Tuning a minibinder against a NifU C-terminal domain protein

The target is the NIF system FeS cluster assembly NifU C-terminal domain-containing protein from a Dehalococcoidia bacterium.

Target sequence: MTTNTDPGIDNILRNVQVVAASEGGSIEFIEAAGSKLVIEYTPGVNEECPECVPTHDLIKMMMKTSVSVHAPYITEIEVR

Starting minibinder: KESDDDDSIAAAIEKQRRAFRKFADQIKRDVIEEVRRRNDGDGDETRRKVERIIDKLADEFEDYIAKEIRKEKDDD

Predicted structure:
């Protein structure tokens, strides 16, 4: 359900999806309200290397970088 | 196998570093494409500012991952 019309947010999702999916996780757009962007990150599972699975904090860090490039008007990021 | 962290920690760092590298490459390409599309007088300066941010983030990312893995090792 990602019907947002801001191509900057679409680019952010594509950028961060590379990290989230590295170990089978996924991200989903939840909402963009004013200057706040909310996404949901569902971590993958790696039984051989649980430490290889990106944390919510790492995903948020990647989001912050991509936001500063593609949608700098966003000042608040929530990763569920 | 007392250094049980050697293989798995190194593997974790490498895998996340590869994913981050792909992310950084995408960001750099996106910036270059955006600068070309805008075709204003500030394109090169904007590109350099973003590249500096990405380079700084790459350093912070490696430090963050090392600390996260080291923290897990200390806790047992």
């Amino acid at each position: 359900m990602t019907t947002n019309t801001d191509p900057g947010i679409d680019n952010i999702l594509r950028n961060v999806q590379v990290v989230a999916a590295s170990e089978g996780g996924s991200i989903e757009f939840i909402e963009a309200a004013g200057s706040k962007l909310v996404i949901e990150y569902t971590p993958g599972v790696n039984e051989e290397c649980p430490e290889c699975v990106p944390t919510h904090d790492l995903i948020k860090m990647m989001m912050k970088t991509s936001v500063s490039v593609h949608a700098p008007y966003i000042t608040e990021i929530e990763v569920r | 196998k007392e250094s049980d962290d050697d293989d798995s920690i190194a593997a974790a760092i490498e895998k996340q570093r590869r994913a981050f590298r792909k992310f950084a490459d995408q960001i750099k390409r996106d910036v270059i494409e955006e600068v070309r599309r805008r075709n204003d007088g500030d394109g090169d300066e904007t590109r350099r500012k973003v590249e500096r941010i990405i380079d700084k983030l790459a350093d912070e990312f490696e430090d963050y991952i090392a600390k996260e893995i080291r923290k897990e090792k200390d806790d047992d």

Every structure and binding effect here comes from prediction, not from a lab experiment.

1. For K15R/Y64F, predicted affinity improves. Arg15 keeps the lysine's contact with target Cys52 and adds a salt bridge to target Glu23, plausibly thanks to its longer reach. Phe64 gives up the tyrosine's hydrogen bond to target Thr55 and its packing against Leu58 and Met61. The salt bridge is the likelier benefit, though the changes aren't tested separately. This mutant becomes the current lead.

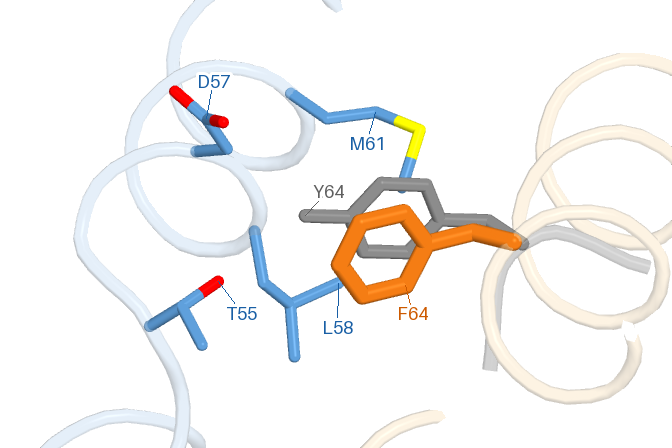
Y64F beside target Thr55, Asp57, Leu58 and Met61, with the old side chain gray, the new one orange and target residues blue. Throughout, dashed lines are the polar contacts of just the one model drawn; a bond that most other predictions lack is treated as absent in the text.

2. When it comes to F20K/V50L/L57I, modelled binding gets much worse, and no reliable pose emerges. In the lead, Phe20 rests on target Met62, Val50 on Val69, and Leu57 on Met61, Met62 and Thr65. Putting a charged lysine against methionine is my main suspect.

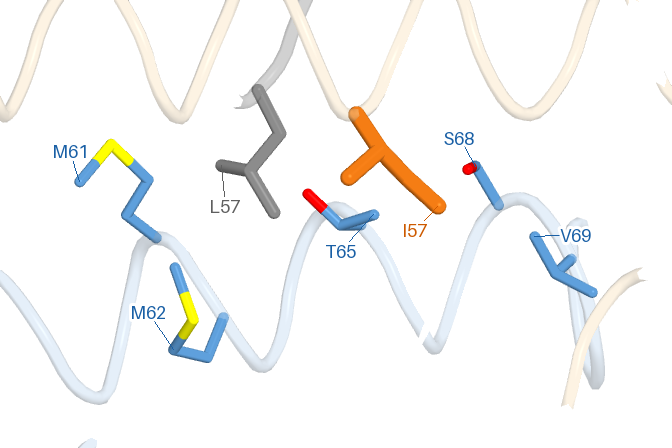
L57I, laid onto the earlier design's pose, near target Met61, Met62, Thr65, Ser68 and Val69.

3. Q16L/I27F/I53V underperforms the current lead in the prediction, and its placement is uncertain. Leucine can't make Gln16's side-chain hydrogen bonds to the backbone of target Glu51 and Cys52. Phenylalanine may also crowd Ile27's spot among target Asn15, Ser66 and Val69. The binder's Ile53 only grazes the target to begin with.

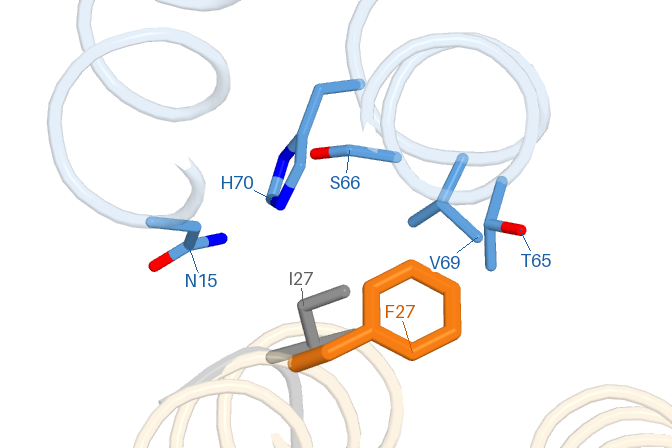
I27F among target Asn15, Thr65, Ser66, Val69 and His70.

4. A12V/F23L/E60I strongly disfavors predicted binding, leaving no trustworthy complex to inspect. In the lead, Ala12 touches target Glu51 and Cys52, Phe23 spreads over target Asn15, Val16, Val19, Met62, Thr65 and Ser66, and Glu60 brushes target Met61. This mutant alone can't tell us which change hurts.

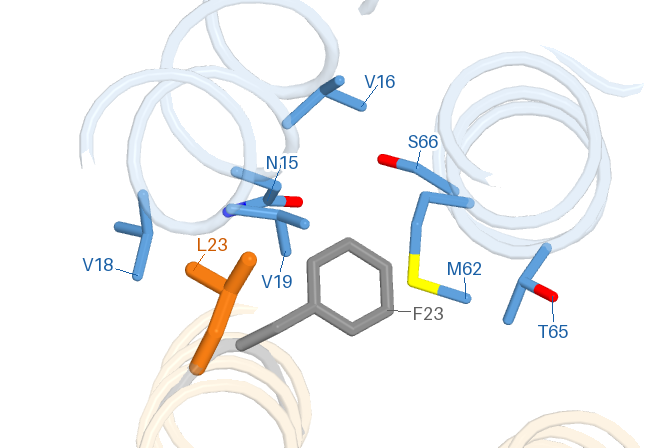
F23L, laid onto the earlier design's pose, with target Asn15, Val16, Val18, Val19, Met62, Thr65 and Ser66.

5. With R15D/A19N/I27D, computed affinity is badly compromised and the pose is unreliable. Aspartate replaces the binder's salt-bridging Arg15 with a charge that should repel target Glu23, and another would be costly to bury beside target Val69. Asn19 adds polar bulk near target Val18 and Val19.

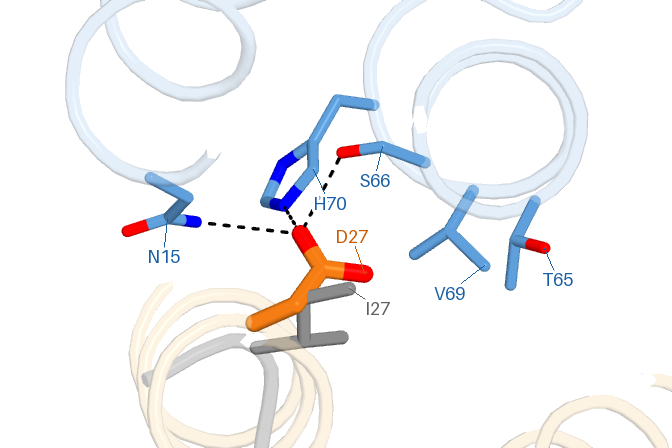
I27D with target Asn15, Thr65, Ser66, Val69 and His70.

6. As for R15I/V50F/E72N, predicted binding stays about where it was. Ile15 still meets target Cys52 but loses the salt bridge, Phe50 reaches target Ser68 as well as Val69, and Asn72 removes a negative charge near target Glu51. Gains may offset losses, but the salt bridge evidently isn't essential. The lead stays.

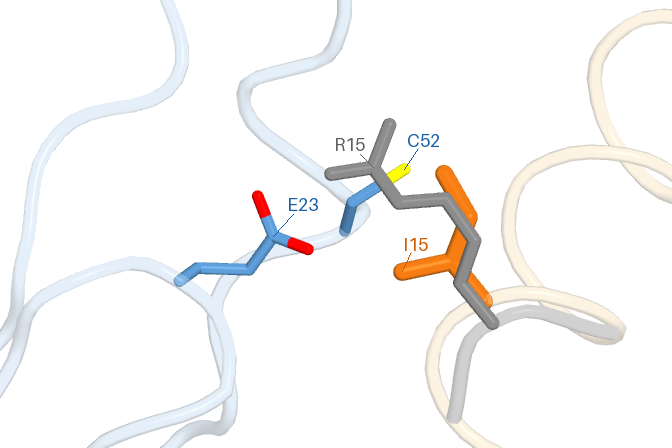
R15I next to target Glu23 and Cys52.

7. A11R/Q26S/E72R outperforms the current lead in the model and replaces it. Arg72 lies against target Glu51, which the glutamate hardly reached, so swapping repulsion for attraction is a reasonable explanation. Ser26 preserves the glutamine's hydrogen bond to target Asn15. The binder's Arg11, like the alanine before it, makes no consistent contact here.

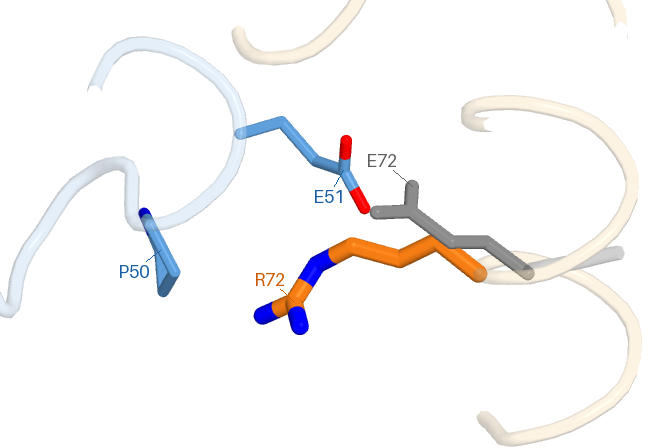
E72R near target Pro50 and Glu51.

8. A19L/D30S/F61L disfavors modelled binding. Ser30 keeps a hydrogen bond to target His70 and meets Asn11, but drops the aspartate's bond to Asn15. Leu19 presses against target Ser22, and Leu61 touches target Met61 as well as Leu58, while the binder's Ala12 loses target Cys52. The bulkier Leu19 may nudge the helix, but the contacts don't settle it.

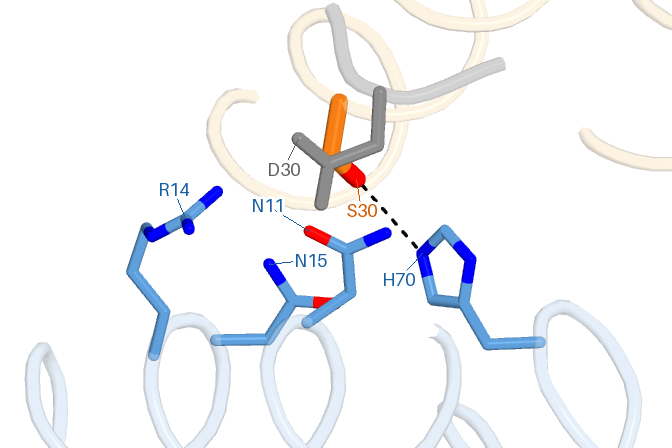
D30S with target Asn11, Arg14, Asn15 and His70.

9. For R15Q/F23W/F64M, expected affinity falls sharply, with no dependable pose. Tryptophan may be too large for Phe23's place between the target's helices. The binder also loses its salt bridge to target Glu23 and the Phe64 ring, which by now lies against target Asp57, Leu58 and Met61.

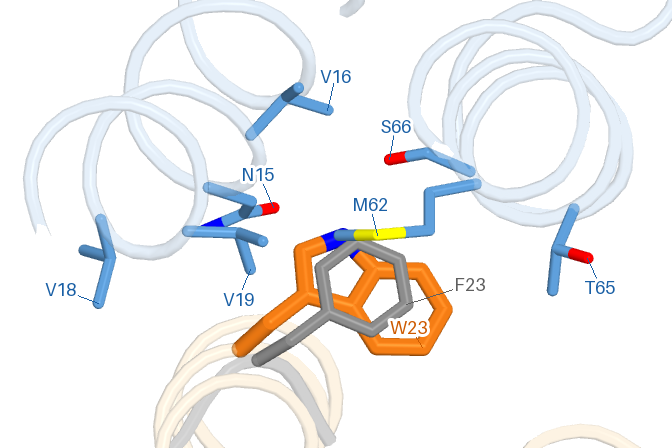
F23W among target Asn15, Val16, Val18, Val19, Met62, Thr65 and Ser66.

10. Turning to Q16S/F23E/E68M, predicted binding gets far worse and the model can't settle on a placement. Glutamate at binder position 23 would bury a charge against target Val16, Val19 and Met62, the likeliest problem. Serine may also fall short of Gln16's hydrogen bond to the target's Glu51 backbone. The old Glu68 only skims target Thr55.

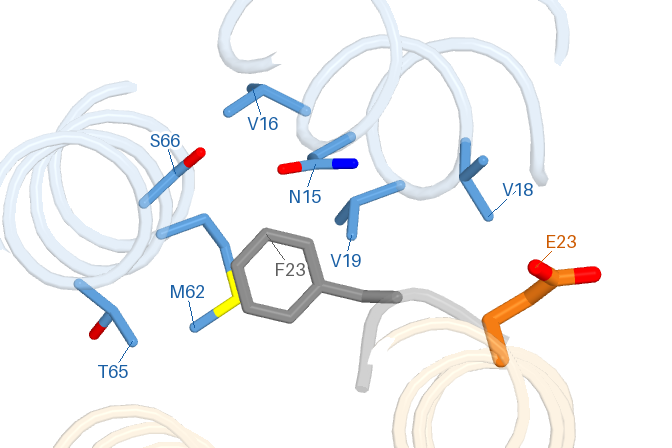
F23E, laid onto the earlier design's pose, with target Asn15, Val16, Val18, Val19, Met62, Thr65 and Ser66.

11. A12V/D30S/L57G beats the current lead in the prediction and is carried forward. Val12 keeps the contacts with target Glu51 and Cys52. Ser30 trades target His70 for Asn11 and still hydrogen-bonds to Asn15. Gly57 surrenders most of the leucine's packing, and Phe64 loses target Met61, yet Ser26 gains a backbone hydrogen bond to target Asn15 and Ile53 meets target Ser68. Smaller side chains may let the binder reseat itself. A12V and D30S both appeared in losing mutants, so context matters.

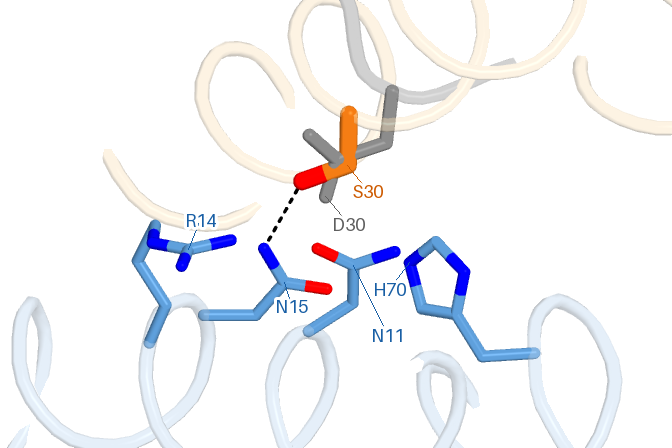
D30S beside target Asn11, Arg14, Asn15 and His70.

12. S30E/E60N works against predicted binding. Glu30 adds a hydrogen bond to target His70, but Ser26 loses its backbone bond and packing with target Asn15. Asn60 stays at the edge of target Met61. The longer glutamate may hold the helix away from the target.

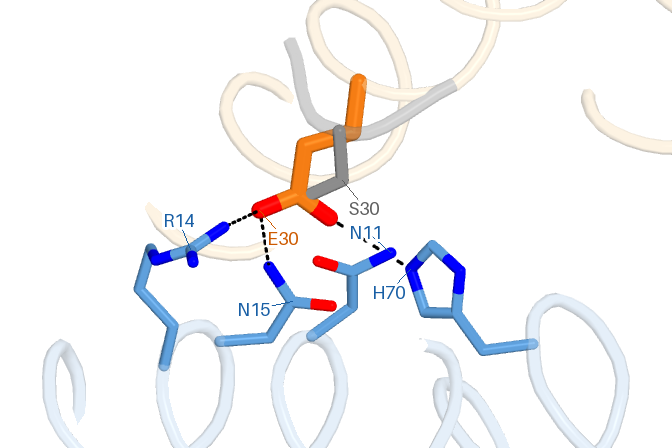
S30E with target Asn11, Arg14, Asn15 and His70.

13. With R15H/K22L, computed affinity is essentially unaltered. His15 turns the salt bridge with target Glu23 into a hydrogen bond and retains Cys52, while Leu22 only brushes target Val18 and Ser22. Elsewhere, Phe61 gains target Met62 and Phe23 loses target Val16. Neither change is kept.

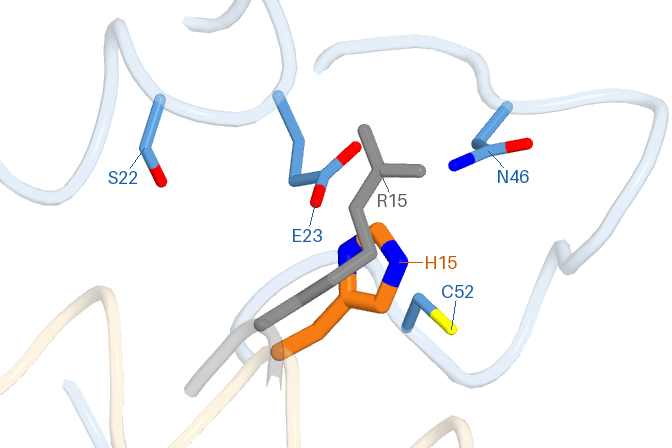
R15H near target Ser22, Glu23, Asn46 and Cys52.

14. When it comes to A19M/I27Q, modelled binding gets much worse, despite added contacts. Met19 reaches target Ser22 and Glu23, and Gln27 hydrogen-bonds to target Ser66 and touches His70. But Ser26 again loses its backbone bond and packing with target Asn15. Extra bulk at binder position 19, or a buried polar group at 27, could be responsible.

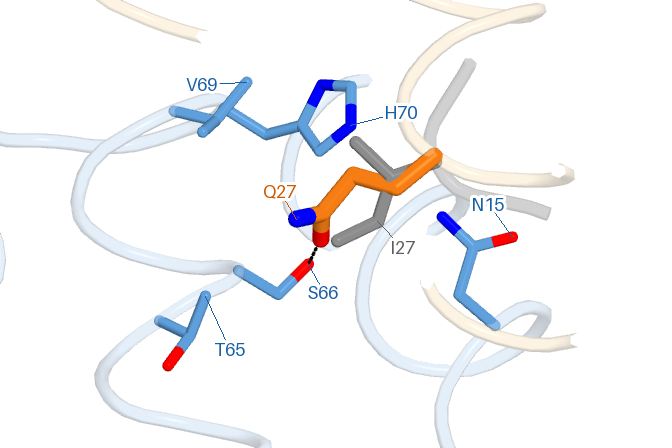
I27Q among target Asn15, Thr65, Ser66, Val69 and His70.

15. A19G/F20D/F61L falls far behind the current lead in the prediction, without a credible pose. Asp20 would put a charge where phenylalanine covers target Met62, echoing mutant 2. Leu61 removes the ring against target Leu58 and Met61, and glycine may loosen the binder's first helix.

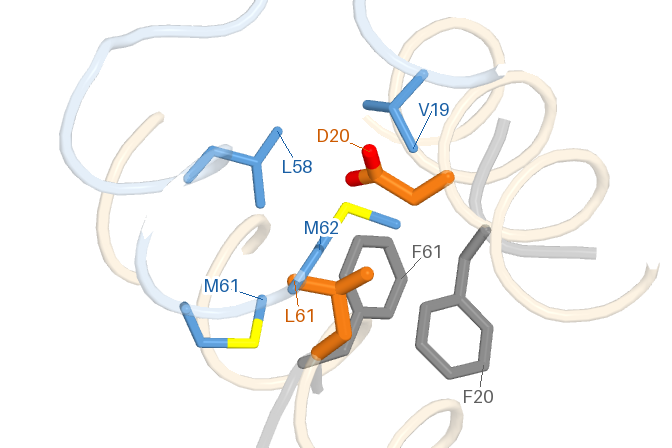
F61L and F20D, laid onto the earlier design's pose, with target Val19, Leu58, Met61 and Met62.

16. K22V/I27N/I53F heavily disfavors predicted binding, and the pose is again uncertain. Asparagine removes Ile27's hydrophobic surface beside target Val69, and phenylalanine may overfill Ile53's space by target Ser68 and Val69. The binder's Lys22 has only a glancing contact with target Val18 to lose.

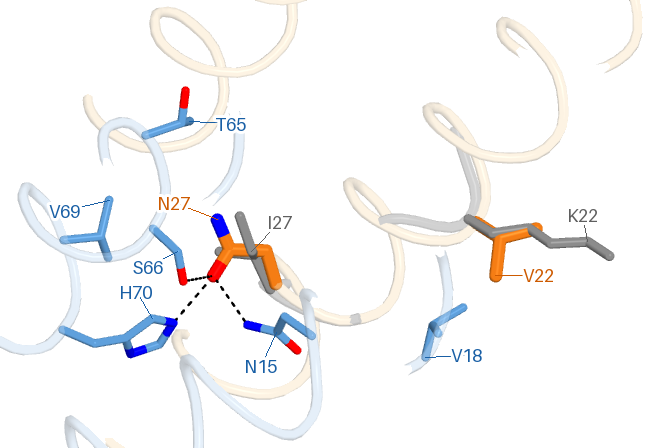
I27N and K22V with target Asn15, Val18, Thr65, Ser66, Val69 and His70.

17. For Q16R/F23L, predicted affinity improves, making this the current lead. Arg16 keeps the glutamine's contact with target Leu58 and restores a hydrogen bond to the Glu51 backbone. Leu23 covers less than phenylalanine but holds target Asn15, Val19 and Met62. Meanwhile, the binder's Lys22, Ile27 and Phe64 gain target Val18, Thr65 and Met61, respectively, suggesting a snugger fit. Both F23L and A12V are now in the lead, so mutant 4's trouble probably came from E60I or the different background.

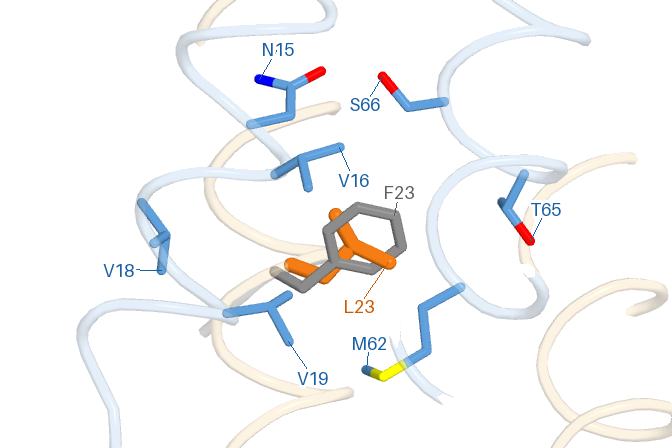
F23L beside target Asn15, Val16, Val18, Val19, Met62, Thr65 and Ser66.

18. With V12Y/G57S/E60M, computed binding gets far worse. Tyr12 keeps target Glu51 but loses Cys52, perhaps because the ring is too big. Ser57 hydrogen-bonds to target Thr65, Met60 remains marginal by target Met61, and the binder's Arg16 and Leu23 gain contacts. The contacts don't explain a drop this large.

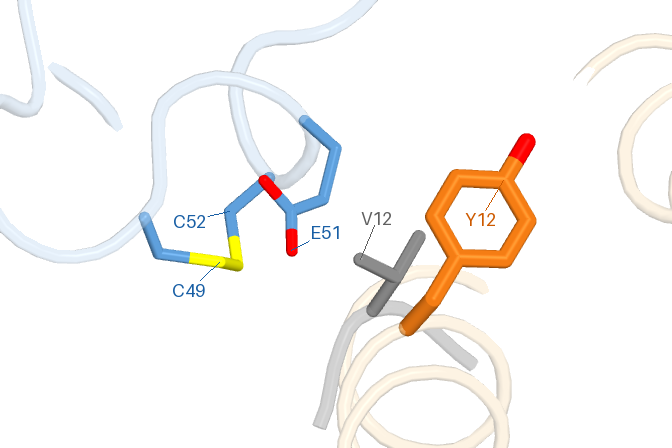
V12Y near target Cys49, Glu51 and Cys52.

The best design is mutant 17, which accumulates K15R/Y64F, A11R/Q26S/E72R, A12V/D30S/L57G and Q16R/F23L. It is predicted to bind far better than the start, with a confidently modelled interface. In that model, the binder's Arg11 touches target Cys49 and Cys52, and Arg72 forms a salt bridge with target Glu51.

Final minibinder: KESDDDDSIARVIERRRRAFRKLADSIKRSVIEEVRRRNDGDGDETRRKVERIIDKGADEFEDFIAKEIRKRKDDD

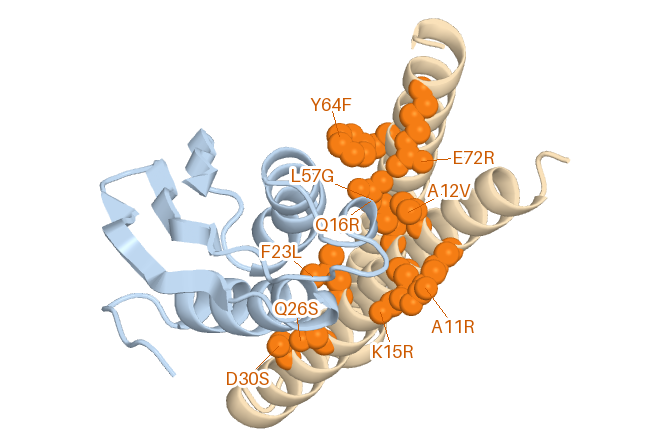
The whole final complex, with the target pale blue, the binder pale orange and side chains that differ from the start as orange spheres.

So what does this target want? Since changes always came in groups, these preferences are inferences. The predictions favor a hydrophobic core on the binder: Phe20 and Leu23 against target Met62, Ile27, Val50 and Ile53 around target Val69, and Phe61 and Phe64 over target Leu58 and Met61. Around the target's acidic Glu23 and Glu51, they favor arginines at binder positions 15, 16 and 72, though 15 also accepts histidine or isoleucine in the combinations tried. Serines at binder positions 26 and 30 suit hydrogen bonding to target Asn15, and the best design stays small with Val12, Ala19 and Gly57.

The predictions argue against charged or polar side chains at binder positions 20, 23 and 27, and against tryptophan at 23 or tyrosine at 12. Every mutant that replaced the binder's Ala19, Ile27 or Glu60 also fared worse, although Glu60's faint contact doesn't explain why. Above all, the predictions favor close fit and suitable chemistry over simply adding contacts.